# Recognition of a YgiT-type zinc finger by a nanobody

A surface built largely from β-strands poses two chemical problems at once. Its exposed backbone groups need hydrogen-bond partners to replace water, while its nonpolar side chains need a cover of matching shape. The site studied here, on a YgiT-type zinc finger domain protein from Bacillales, combined such strands with neighbouring loops and part of a helix. All structures and effects on binding were computed, and none was measured.

Target sequence: MKCFHCGAECMAQRGNLGWTSDDGIRVTISGAKFHACPMCNTAIFPQNVKDWLEKALDQKRAIGGSPYLFLNAFAFAHS

Starting nanobody: QVQLVESGGGLVQAGASLRLSCAASGSISSYSNKILGWYRQAPGKQRELVAAITASGSTTNYADSVKGRFTISRDRAKNMVYLQMNSLKPEDTAVYYCNFKQYSLDGADNSWGQGTQVTVSS

Predicted starting complex, target first:
Amino acid sequence: MKCFHCGAECMAQRGNLGWTSDDGIRVTISGAKFHACPMCNTAIFPQNVKDWLEKALDQKRAIGGSPYLFLNAFAFAHS
Amino acid sequence: QVQLVESGGGLVQAGASLRLSCAASGSISSYSNKILGWYRQAPGKQRELVAAITASGSTTNYADSVKGRFTISRDRAKNMVYLQMNSLKPEDTAVYYCNFKQYSLDGADNSWGQGTQVTVSS
């Protein structure tokens, strides 16, 4: 798969990703699949993974509590 | 915080082999979202990718100019990354840098070593 940003060959990867939302929710996604560009530092995710994360963030914001959100992408990918 | 120290560079004749080593300190094996790599920069040229490997060791990427001659590998237990360079050519002369990238949803953080010189005479 080539990076649409710079054209370099991307590296398929499955791994744990961390990210902090603009409103301070610290997200960890275990088992996420993505393509990593070693030249321009871009991580490329499928849209259904992005949509799933967005829904999970909305639910977390509604519930509140601790600022941590833990997601298992392996369970998502198998469903 | 990850620190990278390269070793194994030197002056060799064309056709020779070298093995570069990169010692990583810190906990790079605790995150599988990482890519480790070797980059090189010759005088007057931009830094270029030579080889990259996922932290798990499952996927590699090589520049076309080194395919079949160079091999990247990793020893997870020792926190080491290696570049085996065979059939060296004068065009391989450059400073070689070890690199560590940690990916997140919106980019990557980079750590670089200080570099090791490789010089290949004809």

Numbering is sequential along each chain and follows no antibody scheme.

In the starting model, the nanobody's CDR1 loop hydrogen-bonded to target Gln13 and Asn16, CDR2 gathered around target Met11, and the framework covered target Pro38 and Met39. CDR3 stretched from target Asn41 to a nonpolar patch around Trp19. Each variant was made from, and compared with, the best design so far, called the reference.

## 1. Ile35→Phe + Leu105→Gly

This pair was predicted to be strongly deleterious. Binder Ile35 had rested against target Met11 and Gln13, and binder Leu105 against target Trp19, Ile29, Phe45 and Leu53. The variant could not be placed reliably. Glycine probably left that patch uncovered, although crowding by phenylalanine may also have contributed.

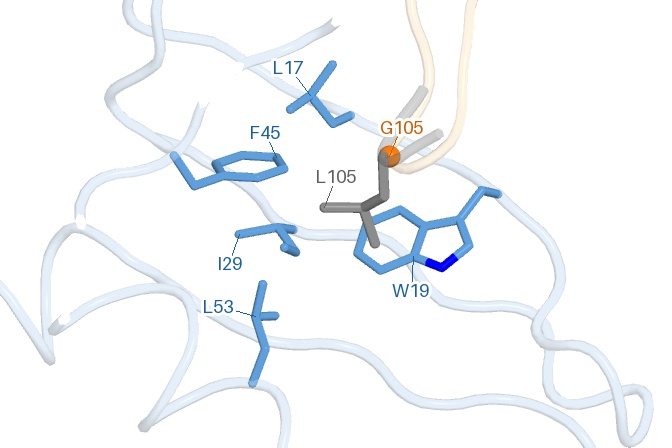
Leu105→Gly near target Trp19, Ile29, Phe45 and Leu53, with the old side chain gray, the new residue orange and the target blue. Dashes in these pictures mark polar contacts in a single prediction; a bond that most other predictions lack is treated as absent in the text.

## 2. Asn33→Gly + Lys101→Leu + Asn110→Ser

The predicted effect was deleterious. Binder Asn33 had hydrogen-bonded to the backbone of target Asn16. Binder Lys101 had lain against target Pro38 and bonded to Asn41, which binder Asn110 only grazed. No dependable complex emerged, plausibly because neither glycine nor leucine could supply those side-chain bonds.

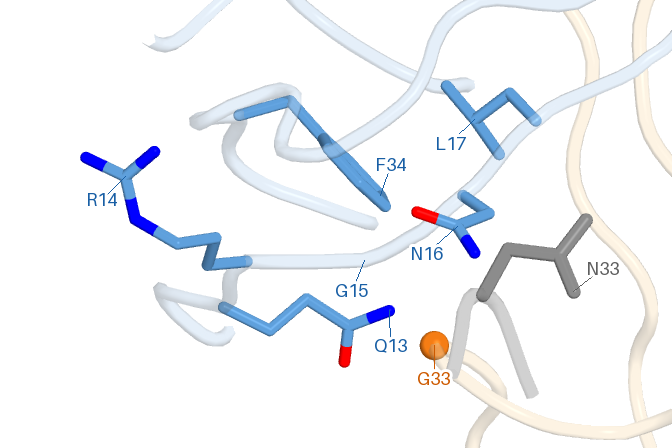
Asn33→Gly beside target Gly15, Asn16 and Leu17.

## 3. Ile53→Pro + Tyr103→Phe + Leu105→Ile

Together these mutations were predicted to be strongly deleterious, and the binding geometry was unresolved. Binder Ile53 had scarcely reached target Met11, but proline could have distorted the CDR2 backbone. Phenylalanine removed the hydroxyl that bonded to the backbone of target Cys37, while isoleucine altered the shape facing the Trp19 patch. Their effects could not be separated here.

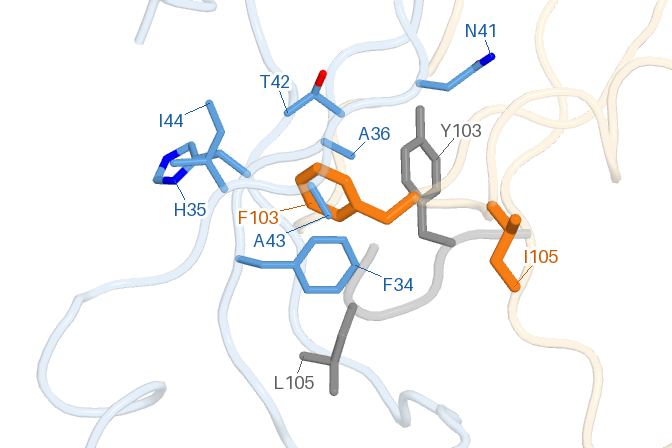
Tyr103→Phe + Leu105→Ile, overlaid on the reference pose, with target Phe34, Ala36, Asn41 and Thr42.

## 4. Ser32→Gly + Asn61→Asp + Leu105→Val

This variant was predicted to be deleterious and had no trustworthy orientation. Binder Ser32 had bonded to target Gln13 through its backbone, which glycine retains. Binder Asn61 had touched target Met11 and bonded to the Glu9 backbone, so aspartate may have suffered from its negative charge and lack of a donor. Valine may also have been too short for the Trp19 patch.

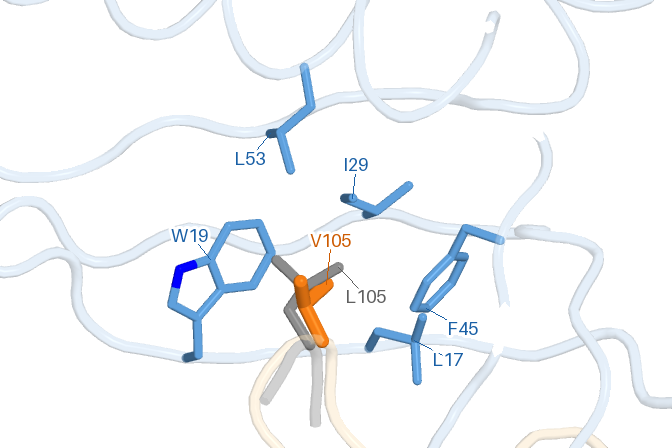
Leu105→Val facing target Trp19, Ile29, Phe45 and Leu53.

## 5. Tyr103→Phe

On its own, this mutation was predicted to be neutral, and it was not retained. The CDR3 ring still lay against target Phe34, Ala36, Asn41 and Thr42, but the hydrogen bond to the Cys37 backbone disappeared. That bond apparently added little, perhaps because it only repaid the cost of taking the hydroxyl out of water.

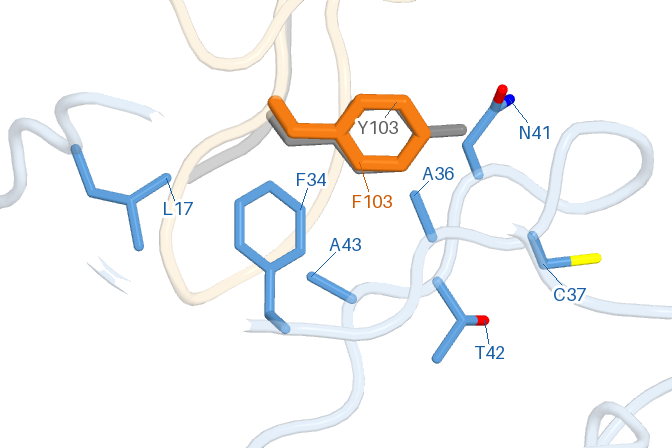
Tyr103→Phe among target Phe34, Ala36, Cys37 and Asn41.

## 6. Thr59→Leu + Asn61→Gly + Lys101→Tyr

A strongly deleterious effect was predicted. Binder Thr59 and Asn61 had both flanked target Met11, and glycine removed the side chain that bonded to the Glu9 backbone. A rigid tyrosine may also have fitted poorly where flexible lysine had met target Pro38 and Asn41. No reliable model was available to check either explanation.

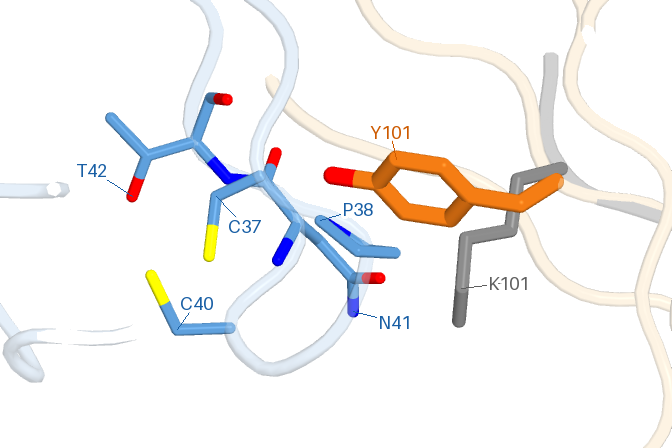
Lys101→Tyr, superimposed on the reference pose, near target Pro38 and Asn41.

## 7. Leu105→Tyr

This mutation was predicted to be beneficial, and the variant became the reference. Tyrosine kept leucine's contacts with target Trp19, Phe45 and Leu53, though not Ile29. Elsewhere, target Gln13 gained a hydrogen bond to the backbone of binder Lys34 and lost contact with binder Thr54. A broad ring plausibly suited the two aromatic residues of the patch better than a branched aliphatic chain did.

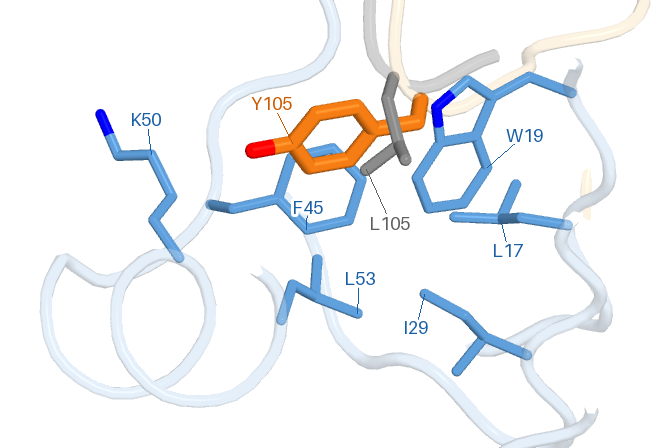
Leu105→Tyr against target Trp19, Phe45 and Leu53.

## 8. Tyr103→Arg + Ser104→Val + Tyr105→Leu

The combination was predicted to be strongly deleterious and yielded no convincing complex. Besides undoing the preceding gain, it put a charge where the binder's ring had covered target Phe34 and Ala36, a likely mismatch. Binder Ser104 had only brushed target Leu17, Gly18 and Ala43, leaving valine's role unclear.

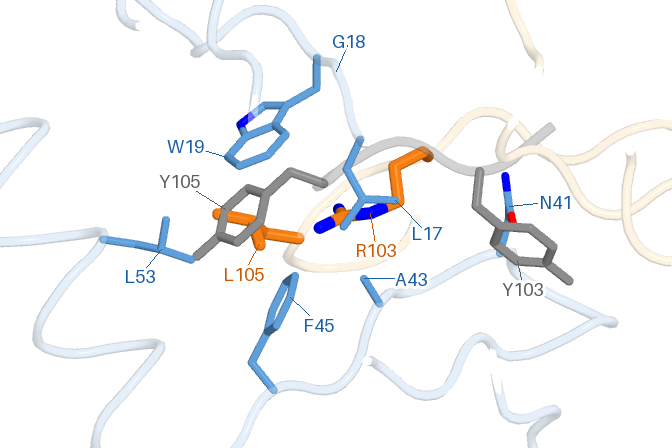
Tyr103→Arg + Tyr105→Leu with target Trp19, Asn41, Ala43 and Phe45.

## 9. Tyr103→Ile + Ser104→Gly + Tyr105→Trp

These changes were predicted to be deleterious, and the new contacts remained uncertain. The side chains that had faced target Phe34 and Trp19 both stayed hydrophobic, so hydrophobicity alone seemed insufficient. Isoleucine lacked a flat face, tryptophan needed more room, and glycine may have loosened the loop between them.

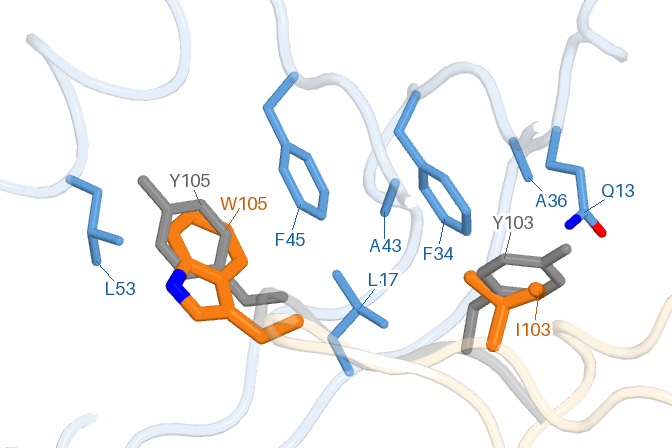
Tyr103→Ile + Tyr105→Trp with target Phe34, Ala36, Phe45 and Leu53.

## 10. Ile35→Trp + Ser104→Thr

The prediction for this pair was deleterious, with no well-defined binding mode. Threonine was a modest change at a marginal contact, whereas tryptophan added considerable bulk where isoleucine had met target Met11 and Gln13. Crowding there was plausible but was not tested separately.

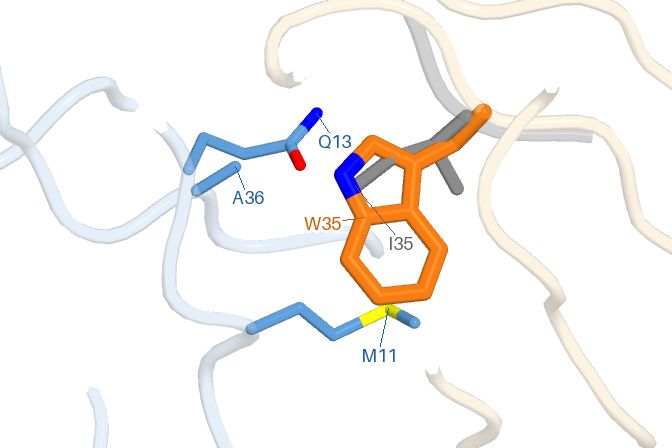
Ile35→Trp, placed on the reference pose, beside target Met11, Gln13 and Ala36.

## 11. Ile35→Ala + Tyr103→Met + Tyr105→Phe

This set was predicted to be strongly deleterious. Alanine offered less surface to target Met11, methionine replaced the ring beside target Phe34 with a flexible chain, and phenylalanine dropped the hydroxyl at the Trp19 patch. Several contacts may have weakened together, but the modelled complex was too uncertain to show this.

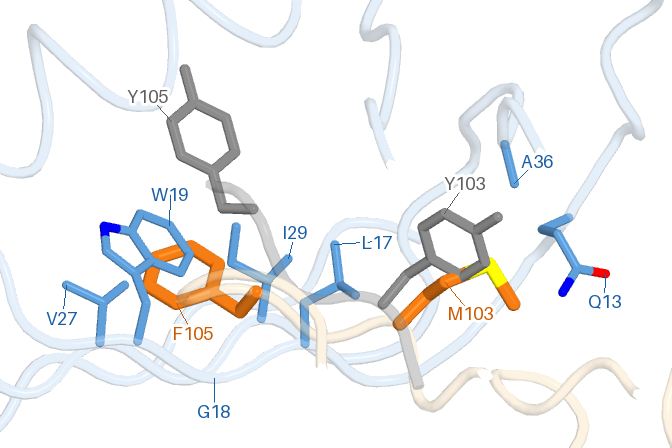
Tyr103→Met + Tyr105→Phe, overlaid on the reference pose, with target Leu17, Trp19, Ile29 and Ala36.

## 12. Tyr31→Thr + Tyr103→Phe

The pair was predicted to be beneficial, and both mutations joined Tyr105 in the reference. Binder position 31 made no persistent target contact before or after, and Phe103 again kept the ring contacts without the bond to target Cys37. Binder Ser32 now met target Gly15 and binder Lys101 bonded to the backbone of target Pro38, while binder Thr59 slipped from target Met11.

Since Phe103 had been neutral in an earlier background, an indirect effect of Thr31 on CDR1 was possible. Cooperation between Phe103 and Tyr105 could not be excluded.

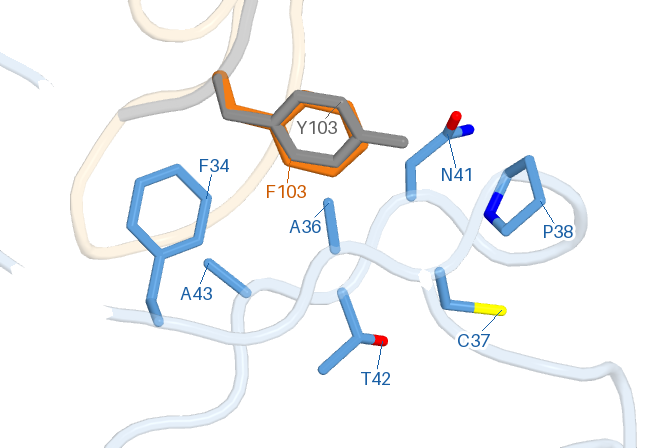
Tyr103→Phe near target Phe34, Ala36, Cys37 and Pro38.

## 13. Ser32→Asp + Phe103→Tyr + Tyr105→Phe

These mutations were predicted to be deleterious. Binder Tyr103 regained its bond to target Cys37, and binder Phe105 still covered target Trp19, Phe45 and Leu53. However, binder Asp32 gave up serine's contact with target Gly15 and merely skimmed Gln13, while binder Lys101 lost its bond to the target's Pro38 backbone. These losses, or the missing hydroxyl at 105, may have outweighed the restored bond.

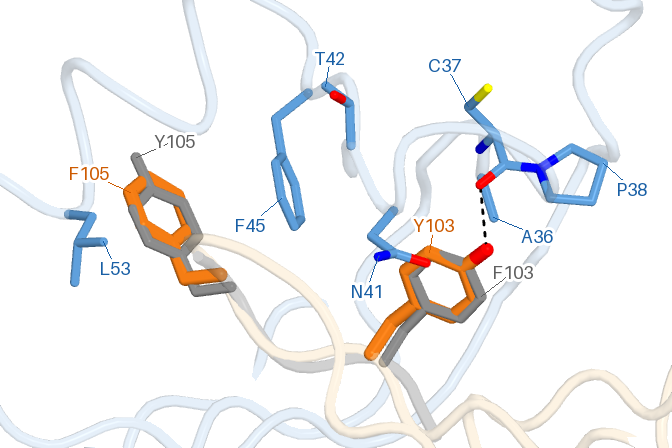
Phe103→Tyr + Tyr105→Phe with target Cys37, Asn41, Phe45 and Leu53.

## 14. Ala52→Gly + Tyr105→Trp + Asp106→Arg

The variant was predicted to be strongly deleterious, despite new interactions. Tryptophan kept tyrosine's partners and added target Ile29, Val49 and Lys50. Arginine formed a salt bridge with target Asp22, where aspartate had lacked a stable partner. Against this, binder Gly52 nearly lost target Met11, and binder Ser32 left target Gly15. Uncovering Met11 may have been costly, but the contacts did not readily explain so large a decline.

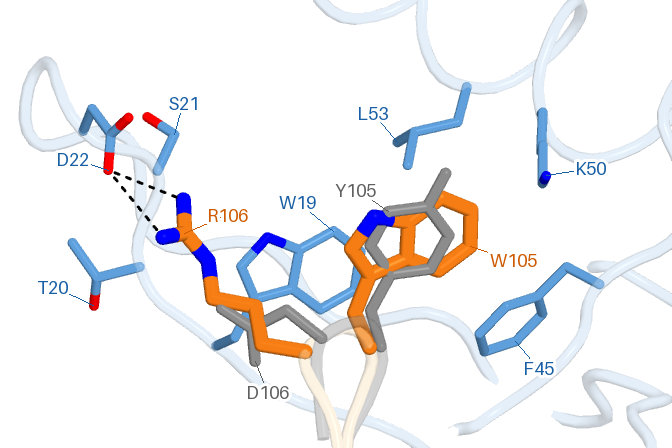
Tyr105→Trp + Asp106→Arg with target Trp19, Asp22, Phe45 and Lys50.

## 15. Ile53→Glu

This mutation was predicted to be neutral and was not carried forward. Both side chains made only glancing contact with target Met11. Binder Thr54 and Thr59 settled against that methionine, while binder Phe103 lost target Thr42. Position 53 seemed peripheral enough to tolerate a charge.

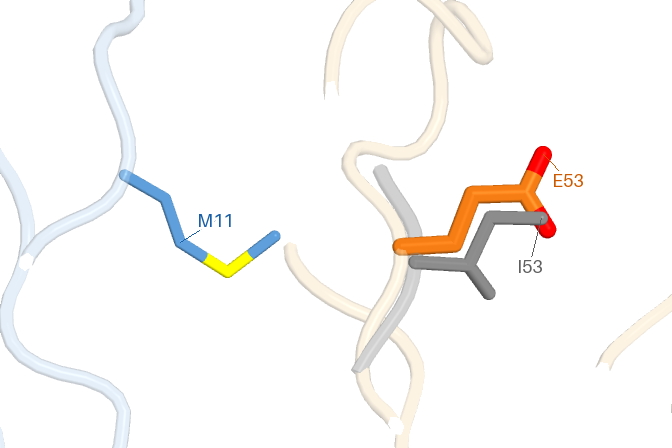
Ile53→Glu near target Met11.

## 16. Phe103→Gly

Removing this side chain was predicted to be strongly deleterious. The ring had spanned target Phe34, Ala36, Asn41 and Thr42, and without it the nanobody found no credible placement. Read alongside variant 5, this suggested that the ring mattered far more than the hydroxyl, although glycine may also have made CDR3 too mobile.

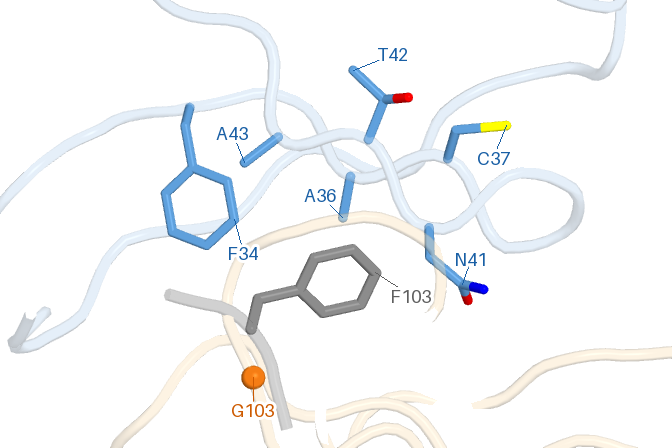
Phe103→Gly, superimposed on the reference pose, with target Phe34, Ala36, Asn41 and Thr42.

## 17. Lys101→His + Tyr105→Lys + Ala108→Phe

A strongly deleterious outcome was predicted, and no contacts could be assigned. Histidine may have been too short to reproduce lysine's bonds to target Pro38 and Asn41. The new lysine brought charge to the position facing the nonpolar Trp19 patch, and phenylalanine added bulk where alanine had sat against target Asn41. Any of these could have contributed.

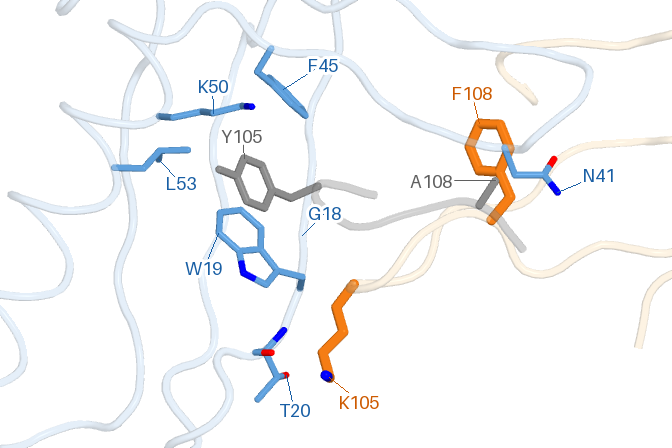
Tyr105→Lys + Ala108→Phe, placed on the reference pose, with target Trp19, Asn41, Phe45 and Leu53.

## 18. Ser30→Asp + Ser32→Gly + Ala55→Gly

This combination was predicted to be beneficial and became the reference. Binder positions 30 and 55 had no lasting target contact in either form. Gly32 exchanged serine's packing against target Gly15 for light contact with Gln13, Arg14, Gly15 and Phe34. Binder Thr31 gained a backbone-to-backbone hydrogen bond with target Asn16, while binder Asn33 lost target Leu17. Glycine may have let CDR1 align with the target strand, but no mutation was tested alone.

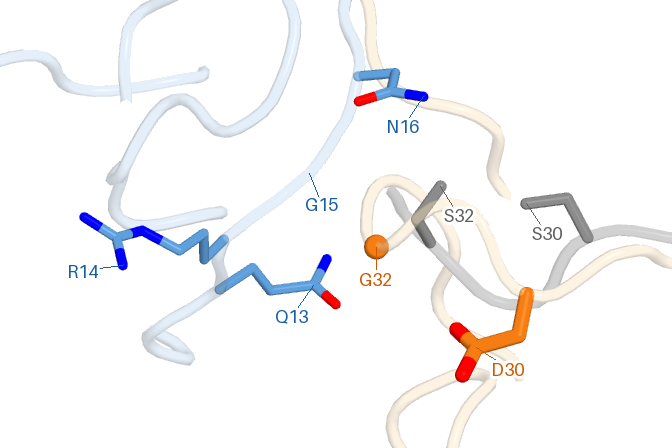
Ser32→Gly + Ser30→Asp with target Gln13, Arg14, Gly15 and Asn16.

## 19. Thr59→Arg + Gly107→Gln + Ala108→Asn

These mutations were predicted to be strongly deleterious. Arginine traded threonine's slight contact with target Met11 for packing and a backbone bond at Ala12. Glutamine grazed target Trp19 and Thr20, where glycine had grazed Asn41. Asparagine replaced alanine's packing against Asn41 with a bond to its backbone.

Binder Ile35, Lys101 and Tyr105 gained packing, but two hydrogen bonds vanished: binder Thr31 to target Asn16, and binder Lys101 to target Asn41. The new interactions may have displaced better ones.

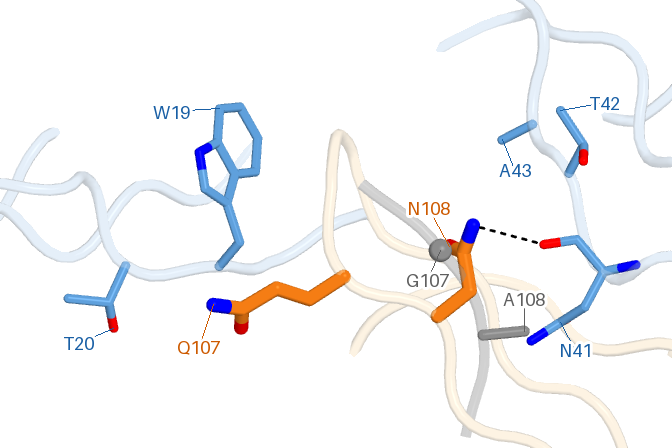
Ala108→Asn + Gly107→Gln with target Trp19, Thr20 and Asn41.

## The resulting design

Variant 18 was the best overall and was predicted to be far better than the start, with moderate confidence in its modelled interface. It carried Ser30→Asp + Tyr31→Thr + Ser32→Gly + Ala55→Gly + Tyr103→Phe + Leu105→Tyr.

Final sequence: QVQLVESGGGLVQAGASLRLSCAASGSISDTGNKILGWYRQAPGKQRELVAAITGSGSTTNYADSVKGRFTISRDRAKNMVYLQMNSLKPEDTAVYYCNFKQFSYDGADNSWGQGTQVTVSS

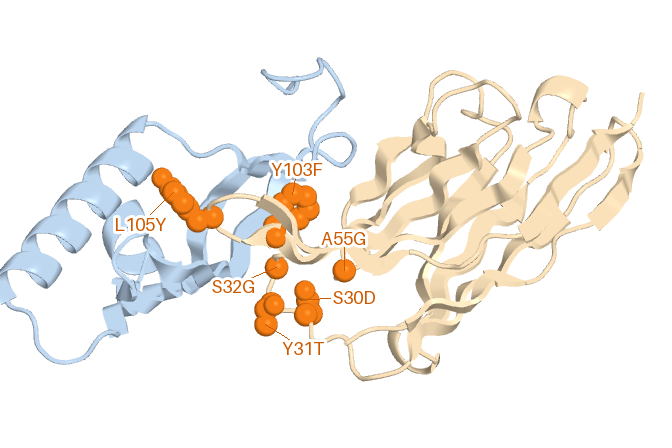
The whole final complex, with the target pale blue, the binder pale orange and side chains that differ from the start as orange spheres.

## What this target asked of a binder

The predictions favored two aromatic residues in CDR3: phenylalanine or tyrosine at 103, against target Phe34, Ala36, Asn41 and Thr42, and tyrosine at 105, against target Trp19, Phae45 and Leu53.

Other preferences rested on combined mutations and were less certain. The favored binder kept Ile35, Ala52 and Asn61 around target Met11, and Lys101 and a small Ala108 beside target Asn41. In CDR1, Thr31 and Asn33 bonded to the backbone of target Asn16 on either side of Gly32. Framework Tyr39 and Leu49 covered target Pro38 and Met39 but were never varied.

The predictions disfavored losing the ring at 103. They also went against combinations with small or charged residues at 105, bulky ones at 35 or 108, or replacements for the hydrogen-bonding side chains at 33, 61 and 101. Preserving this arrangement was favored over adding contacts at its expense.